# A minibinder against the helical face of YdjP

The binder covered a largely helical patch, bordered by loops, on YdjP, an AB hydrolase superfamily protein from Alphaproteobacteria. Aromatic and small aliphatic side chains made up much of this surface, with polar and charged groups alongside them.

Target sequence: MTDYTSRTLATCARSVLLTLAMAAPAIAGDFFEVEPGVDLYYEDHGSGLPIVFVPGWTFTTQVFEHQIEAFAKDHRVITFDPRSHGRSTLTLEGNNYVTQGADLAKLLDHLKVEKPVLVGWSFGCLTTWEFIKTRSVDAASAHMCIDLSPTPLTGNDGDWAEGSVAEIAELYSGIQSAEGQRNVINWYADEVMIEQDYTPELSRWIVDQSTKSPPFVAAAYLAAGNFSNYLETAKEVDAKLPSAFVIADHWSDSAKAYLAVHTPNSSVQAFGGHMMFWEYADRFNRVLAGFIAQIE

Starting binder, 84 residues: MSELEKDPQIQKAVAVLTPFLEKLFEAKGLKIKVEYIERAALRWFAEKRAAGETDISPYSEESSQIYVKALDEVFERAGELARQ

Here is the predicted structure of the unmutated complex.
Amino acid sequence: MTDYTSRTLATCARSVLLTLAMAAPAIAGDFFEVEPGVDLYYEDHGSGLPIVFVPGWTFTTQVFEHQIEAFAKDHRVITFDPRSHGRSTLTLEGNNYVTQGADLAKLLDHLKVEKPVLVGWSFGCLTTWEFIKTRSVDAASAHMCIDLSPTPLTGNDGDWAEGSVAEIAELYSGIQSAEGQRNVINWYADEVMIEQDYTPELSRWIVDQSTKSPPFVAAAYLAAGNFSNYLETAKEVDAKLPSAFVIADHWSDSAKAYLAVHTPNSSVQAFGGHMMFWEYADRFNRVLAGFIAQIE
Amino acid sequence: MSELEKDPQIQKAVAVLTPFLEKLFEAKGLKIKVEYIERAALRWFAEKRAAGETDISPYSEESSQIYVKALDEVFERAGELARQ
Repeated sequence: MTDYTSRTLATCARSVLLTLAMAAPAIAGDFFEVEPGVDLYYEDHGSGLPIVFVPGWTFTTQVFEHQIEAFAKDHRVITFDPRSHGRSTLTLEGNNYVTQGADLAKLLDHLKVEKPVLVGWSFGCLTTWEFIKTRSVDAASAHMCIDLSPTPLTGNDGDWAEGSVAEIAELYSGIQSAEGQRNVINWYADEVMIEQDYTPELSRWIVDQSTKSPPFVAAAYLAAGNFSNYLETAKEVDAKLPSAFVIADHWSDSAKAYLAVHTPNSSVQAFGGHMMFWEYADRFNRVLAGFIAQIE
Repeated sequence: MSELEKDPQIQKAVAVLTPFLEKLFEAKGLKIKVEYIERAALRWFAEKRAAGETDISPYSEESSQIYVKALDEVFERAGELARQ
């Protein structure tokens, strides 16, 4: 090939590429068209064993900033804004975890990711269980769920669940307006997610992320998540893959009792609040690194 | 009521769905007696059972997606019943 543009650009690009490869920061995220008119924002950092982080209800890739920093040095770290979250396309349909699992599968096919370590946070666990349910346990090398029961509603007092039907219905009602949604997420962050100082800056960062999903989206995912049941998939993961749970302190006794019965082979660590992976990042990252090291 | 509407599993499904729909009507500023919600839900789930749904338990993996559909469709039917 001898065209002037290619040869000239190759000479300059090789010099620029060598300079960028030696000094350049990580590439910012990109978009993948998962279906006509629906683009998913994703981030793909580093190389090596792939680790996929899936955010929780109404959250975005931003929550995993401390994991990206720690793990992209030696691993390929992937995360994305789910459908109707953050920078991804807002849709009227498909705001449920069956679709989110299919979206994840298409994204990973596009990125040529095979047998990742899957890490879901909260309702992001539903996405990872759905992915495994449809692609089989052979499609993952390990699984970690951060702070969610495979059965978010159970009907039994004392079970590890998101709450009573009445309590969840109250939340469902509270997020039907923009103001109510802001109040609910701000309350939840202060009371459940964050244990230490809940500053105005942290509040703004959390609420601005979450409210990019408008009330009708937030309500759809809240219902879809709470009516989900992935217990059989979680049991299969427990039996066939390295499996771990990281649990917030406030419900760790009920979670440990539940997991001892249903997923007895899975490791369980309990500390911090619902967002412990962010708030206590050094400790969480050591737990995750130890988990991954056992399968490498 | 039909024999299917007496099904204990259908009764439990209605009990789980009804609080969500009550709160949805309230949030939209719409008045409704709970009996219209319960009636619409009973009929909806009975129709699904008659159409071949074998497990409509609210705590079953097989049935989880049916409740998301039920929220939308029962809401519409309950509103229609209340307007009669």

All structures and effects on binding described here were computed, not measured.

Binder helix 2 lay along the target helix running from V165 to Q176. The binder loop before helix 4 reached target L153 to G155 and N229, while helix 4 covered target A224 to S228. Both binder helices touched target F227. Each mutant was made from the current lead and compared with it. Residues numbered above 84 always belong to the target.

## Helix contacts around Y172

The first mutant combined K23->M and L71->V. Binder K23 had rested against target A169 and S173 and formed a salt bridge with E170, while L71 had touched Y172. The pair was predicted to be severely damaging, and the binder could no longer be placed reliably. The shorter valine may have fallen short of Y172, but this mutant could not separate the two mutations.

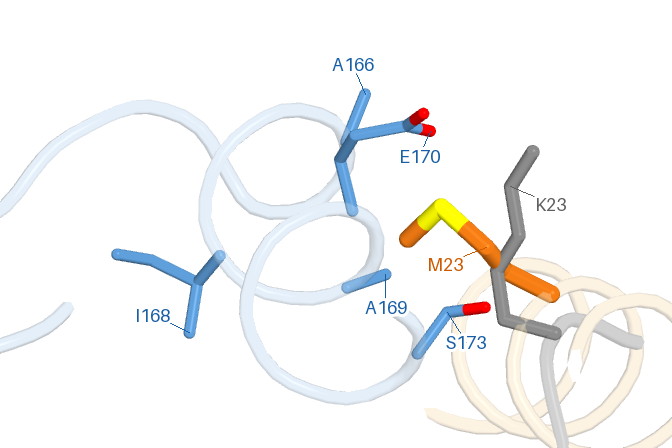
K23->M laid onto the earlier pose, with the old side chain gray, the new one orange, and target residues including A169, E170 and S173 blue. Throughout, dashed lines are the polar contacts of just the one model drawn; the text follows the consensus of the predictions, so the two can differ.

## The loop and helix 4, around F227 and N229

Y59->R and E61->S changed the binder loop. Y59 had lain across target L153, T154 and G155. E61 had touched N229 and Y230, with a salt bridge to K133 and a hydrogen bond to T233. Together the mutations were predicted to be damaging. R59 kept only a backbone hydrogen bond to N229, and S61 touched Y230 and hydrogen-bonded to K133. Loss of the aromatic packing, the charge pair or both probably accounted for the result.

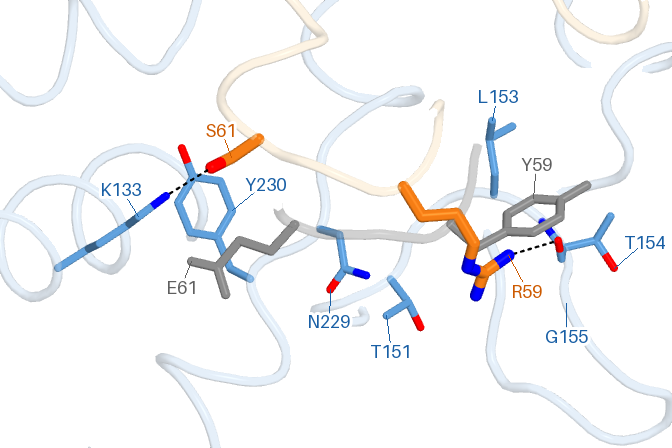
Y59->R and E61->S beside target K133, L153, T154, G155, N229 and Y230.

Q65->E altered a helix 4 residue that had touched target V98. It was predicted to be advantageous, and this mutant became the current lead. E65 had no lasting target contact, but binder S63 and S64 gained hydrogen bonds to the backbone of F227, and S64 also to that of A224. E61 lost some contacts. The benefit may have been indirect, through better seating of helix 4.

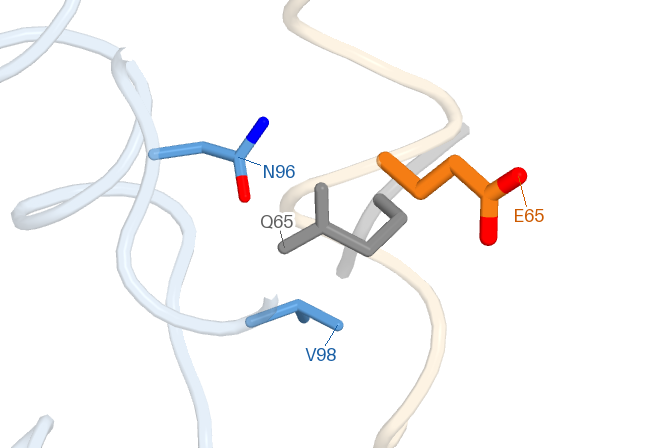
Q65->E with target N96 and V98.

Y67->T replaced a binder ring that had leaned on target F227. The prediction was that this would be highly damaging. T67 still reached F227, but binder Y59 lost touch with T154 and G155. A small, β-branched threonine probably could not cover the phenyl ring as tyrosine had, and it is also less suited to a helix.

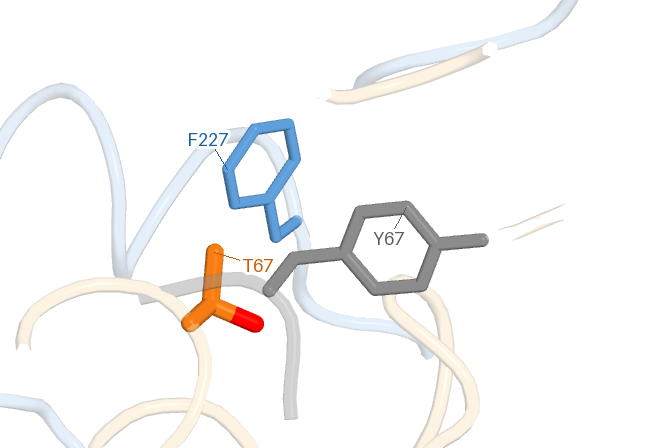
Y67->T next to target F227.

The next mutant paired A46->I, at a helix 3 position without lasting target contact, with S63->A, at the serine bonded to the F227 backbone. It was predicted to be strongly damaging. Neither new residue engaged the target, and the binder shifted, drawing F20 away from V165 and I168. Added bulk in helix 3 could have disturbed the binder's fold, though the share of each mutation remained unknown.

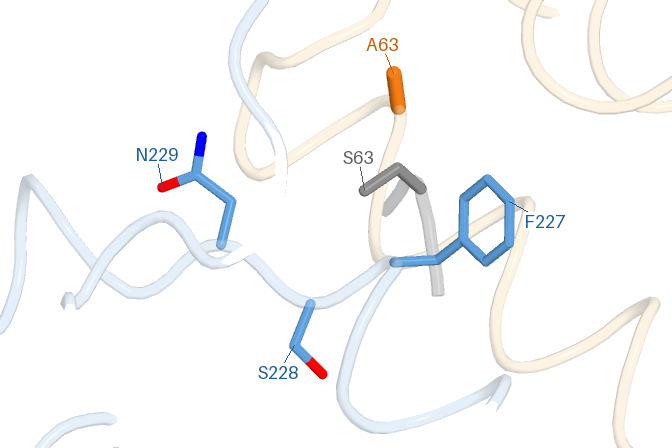
S63->A near target F227, S228 and N229.

## Helix 2 along V165 to S173, and the loop

K23->M was then made alone, at the lysine that had contacted target A169, E170 and S173. Predicted to be advantageous, it joined Q65->E in the current lead. The binder moved, leaving M23 only grazing Y172 and A219. Binder L17 now met F227, F20 met A223 and L24 met A219, while F20 and L24 both left Y172. This alternative hydrophobic packing may have outweighed the lost salt bridge. The result also cast suspicion on L71->V in the first mutant, although the backgrounds differed.

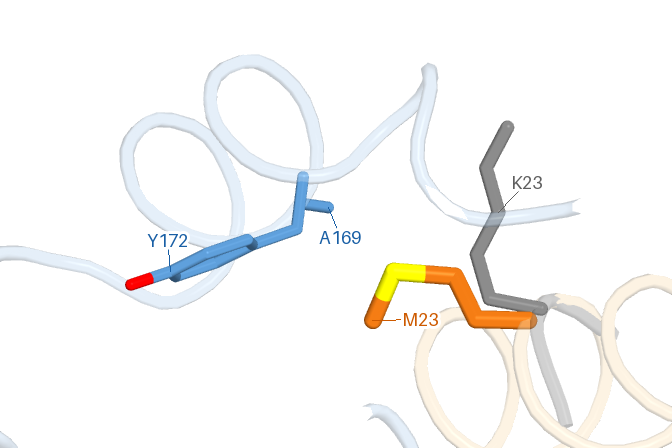
K23->M with target A169 and Y172, the old binder laid onto the new pose.

P19->V changed a helix 2 proline that had only brushed target V165 and A169. The mutation was predicted to be very damaging on this lead, and no dependable bound arrangement emerged. The proline's slight contacts did not explain so large an effect.

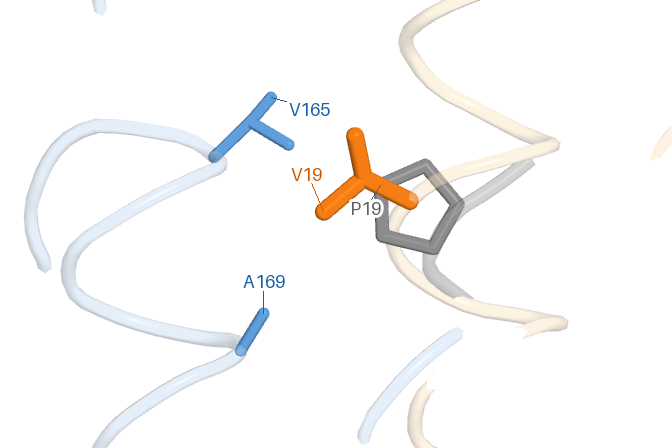
P19->V laid onto the earlier pose, beside target V165 and A169.

M23->K came next, together with I56->V. M23 had lightly touched target Y172 and A219, and I56, in the binder loop, had no persistent partner on the target. This combination was predicted to be severely damaging, leaving the binder's position uncertain. I56 may have supported the loop from within, but neither mutation was isolated.

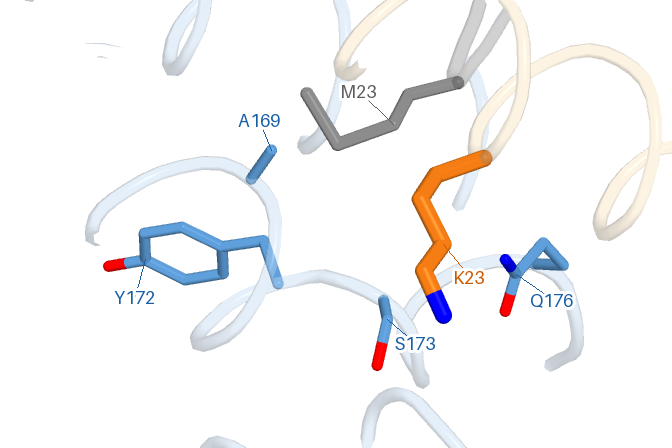
M23->K laid onto the earlier pose, with target A169, Y172, S173 and Q176.

Another mutant combined M23->K with S60->G, at a loop serine in marginal contact with target N229. The pair was predicted to be advantageous, so the current lead now carried S60->G and Q65->E, with lysine back at position 23. The binder shifted again: K23 recovered its salt bridge to E170, and F20 and L24 returned to Y172. G60 only skimmed F227 and N229. Glycine's backbone freedom may have helped the loop settle in this arrangement.

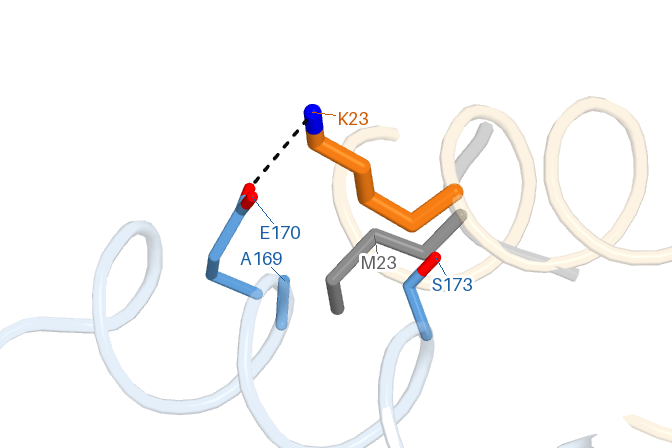
M23->K with target A169, E170 and S173, the old binder laid onto the new pose.

K12->E, P19->V and S63->A were made together. K12 had no lasting target contact, P19 had rested on V165, and S63 by now only grazed F227. The set was predicted to be advantageous, and all three entered the current lead. Contacts hardly changed, with V19 still on V165, so they did not explain the gain. P19->V and S63->A had each appeared in a damaging mutant, which suggests that pose and accompanying mutations mattered.

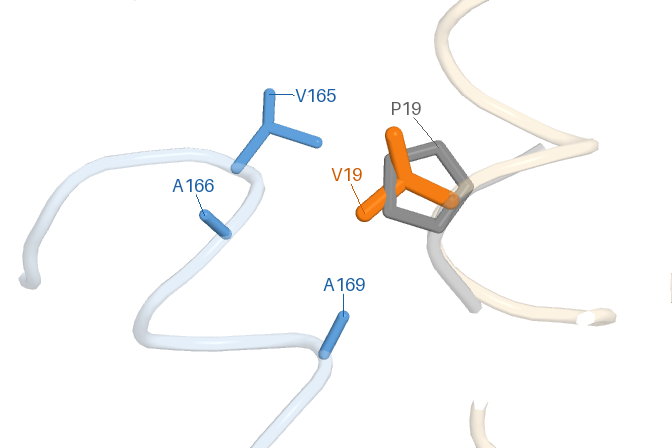
P19->V beside target V165, A166 and A169.

## The loop near N229 and K133

G60->Y put a large ring where the binder's glycine had lightly touched target F227 and N229. It was predicted to be highly damaging, and no reliable complex was obtained. The loop probably lacked room for tyrosine, or needed a conformation more accessible to a small residue.

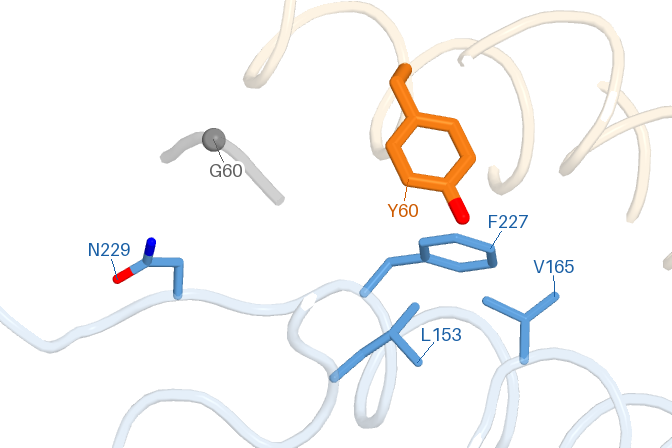
G60->Y laid onto the earlier pose, among target L153, V165, F227 and N229.

In the current lead, binder E61 lay against target E232. Its mutation, E61->Y, was predicted to be strongly damaging. The tyrosine hydrogen-bonded to E130 and touched K133 and Y230, but binder S64 lost its bond to the A224 backbone. Accommodating the ring may have unsettled helix 4 at a cost the new contacts could not repay.

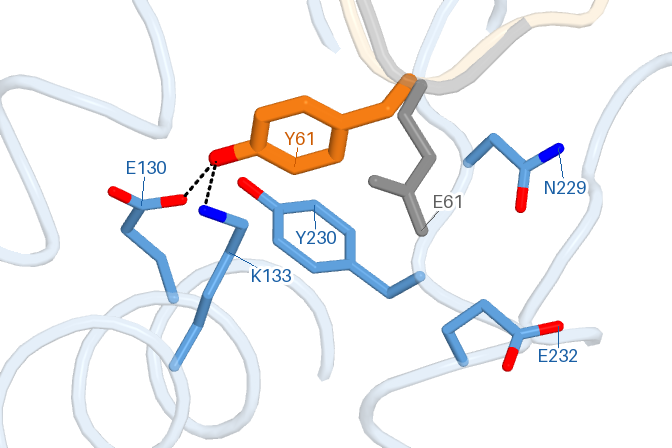
E61->Y with target E130, K133, Y230 and E232.

## Helix 2 between F227 and Q176

F20->V was paired with P58->K. Binder F20 had nestled among target V165, I168, A169, Y172 and F227, and P58 had also touched F227. The mutations were predicted to be severely damaging, with no trustworthy placement of the binder. Valine probably underfilled the hydrophobic hollow, and lysine brought charge and flexibility beside F227. Either could have been responsible.

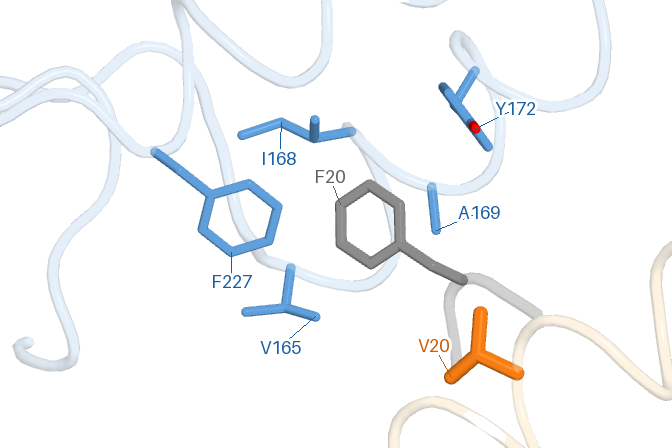
F20->V laid onto the earlier pose, among target V165, I168, A169, Y172 and F227.

A27->R lengthened a binder side chain that had touched target S173 and Q176. It was predicted to be tolerated but essentially neutral, and was not carried forward. R27 kept contact with S173 and formed a salt bridge with E170, while K23 lost its backbone hydrogen bond to S173 and L24 left Y172. Gains and losses may have cancelled, particularly as exposed salt bridges often contribute little.

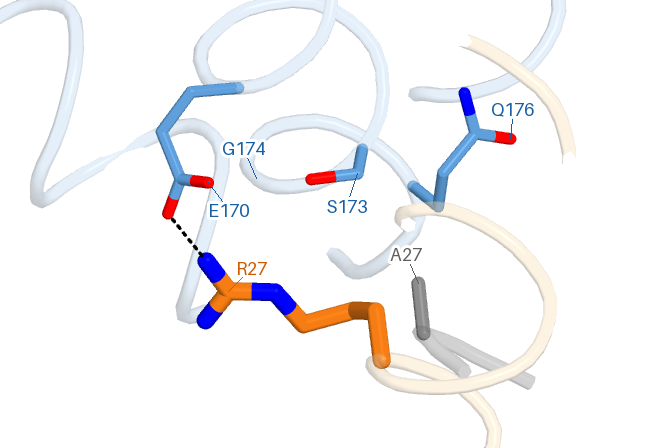
A27->R near target E170, S173 and Q176.

F20->Y, L24->I and A63->R were combined in one mutant. F20 had filled its hydrophobic hollow, L24 had touched target Y172 and Q176, and A63 had brushed F227. The combination was predicted to be very damaging. In a shifted pose, Y20 exchanged V165 and A169 for A223 and N226, I24 moved to A219, and K23 lost its salt bridge. R63 hydrogen-bonded to the backbones of L153, F227 and S228. The bulkier residues may have displaced helix 2, although no single mutation could be blamed.

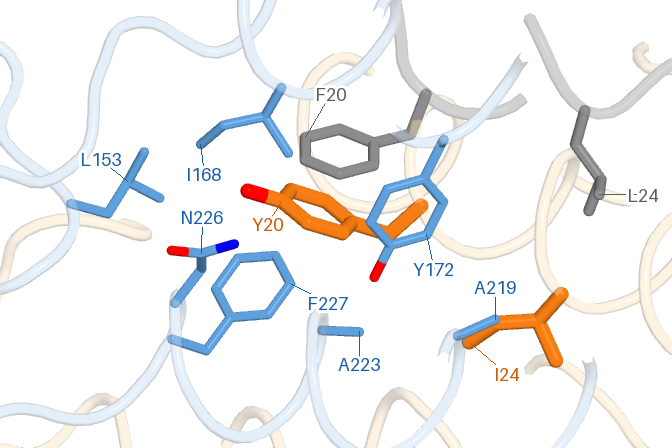
F20->Y and L24->I with target residues including I168, Y172, A219, A223, N226 and F227.

## The whole interface

The best design carried K12->E, P19->V, S60->G, S63->A and Q65->E. It was predicted to be a large improvement on the starting binder, and its interface was modelled with confidence.

Final sequence: MSELEKDPQIQEAVAVLTVFLEKLFEAKGLKIKVEYIERAALRWFAEKRAAGETDISPYGEEASEIYVKALDEVFERAGELARQ

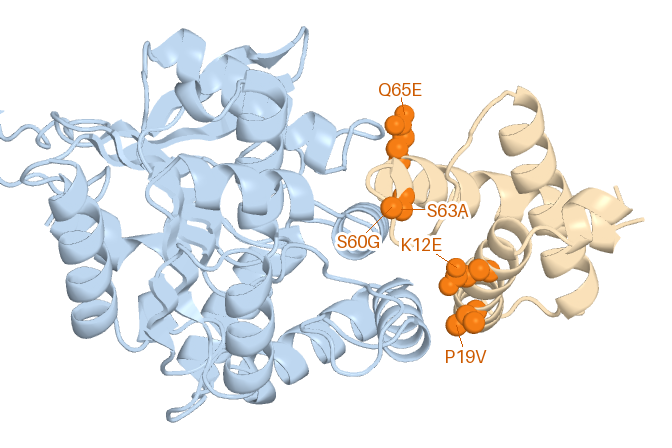
The final complex, with the target pale blue, the binder pale orange and the side chains that differ from the start as orange spheres.

The predictions favored hydrophobic cover over target V165, Y172 and F227. Binder F20 spanned all three, supported by aliphatic V16, V19, L24 and L71, with P58 and aromatic Y67 against F227 and V68 over A223 and A224. Around this core, the favored design had Y59 across the L153 to G155 loop, S64 hydrogen-bonded to the target backbone, and glutamates at binder positions 61 and 65. K23 paired with target E170, although methionine suited a different pose.

The predictions also favored small residues at binder positions 60 and 63, on evidence drawn partly from combined mutations. They argued against tyrosine at 60 or 61 and threonine at 67 and, less directly, against shrinking F20 or L71 or replacing Y59. Extra polar contacts at the rim brought no predicted gain when existing contacts of the binder helices were lost in exchange.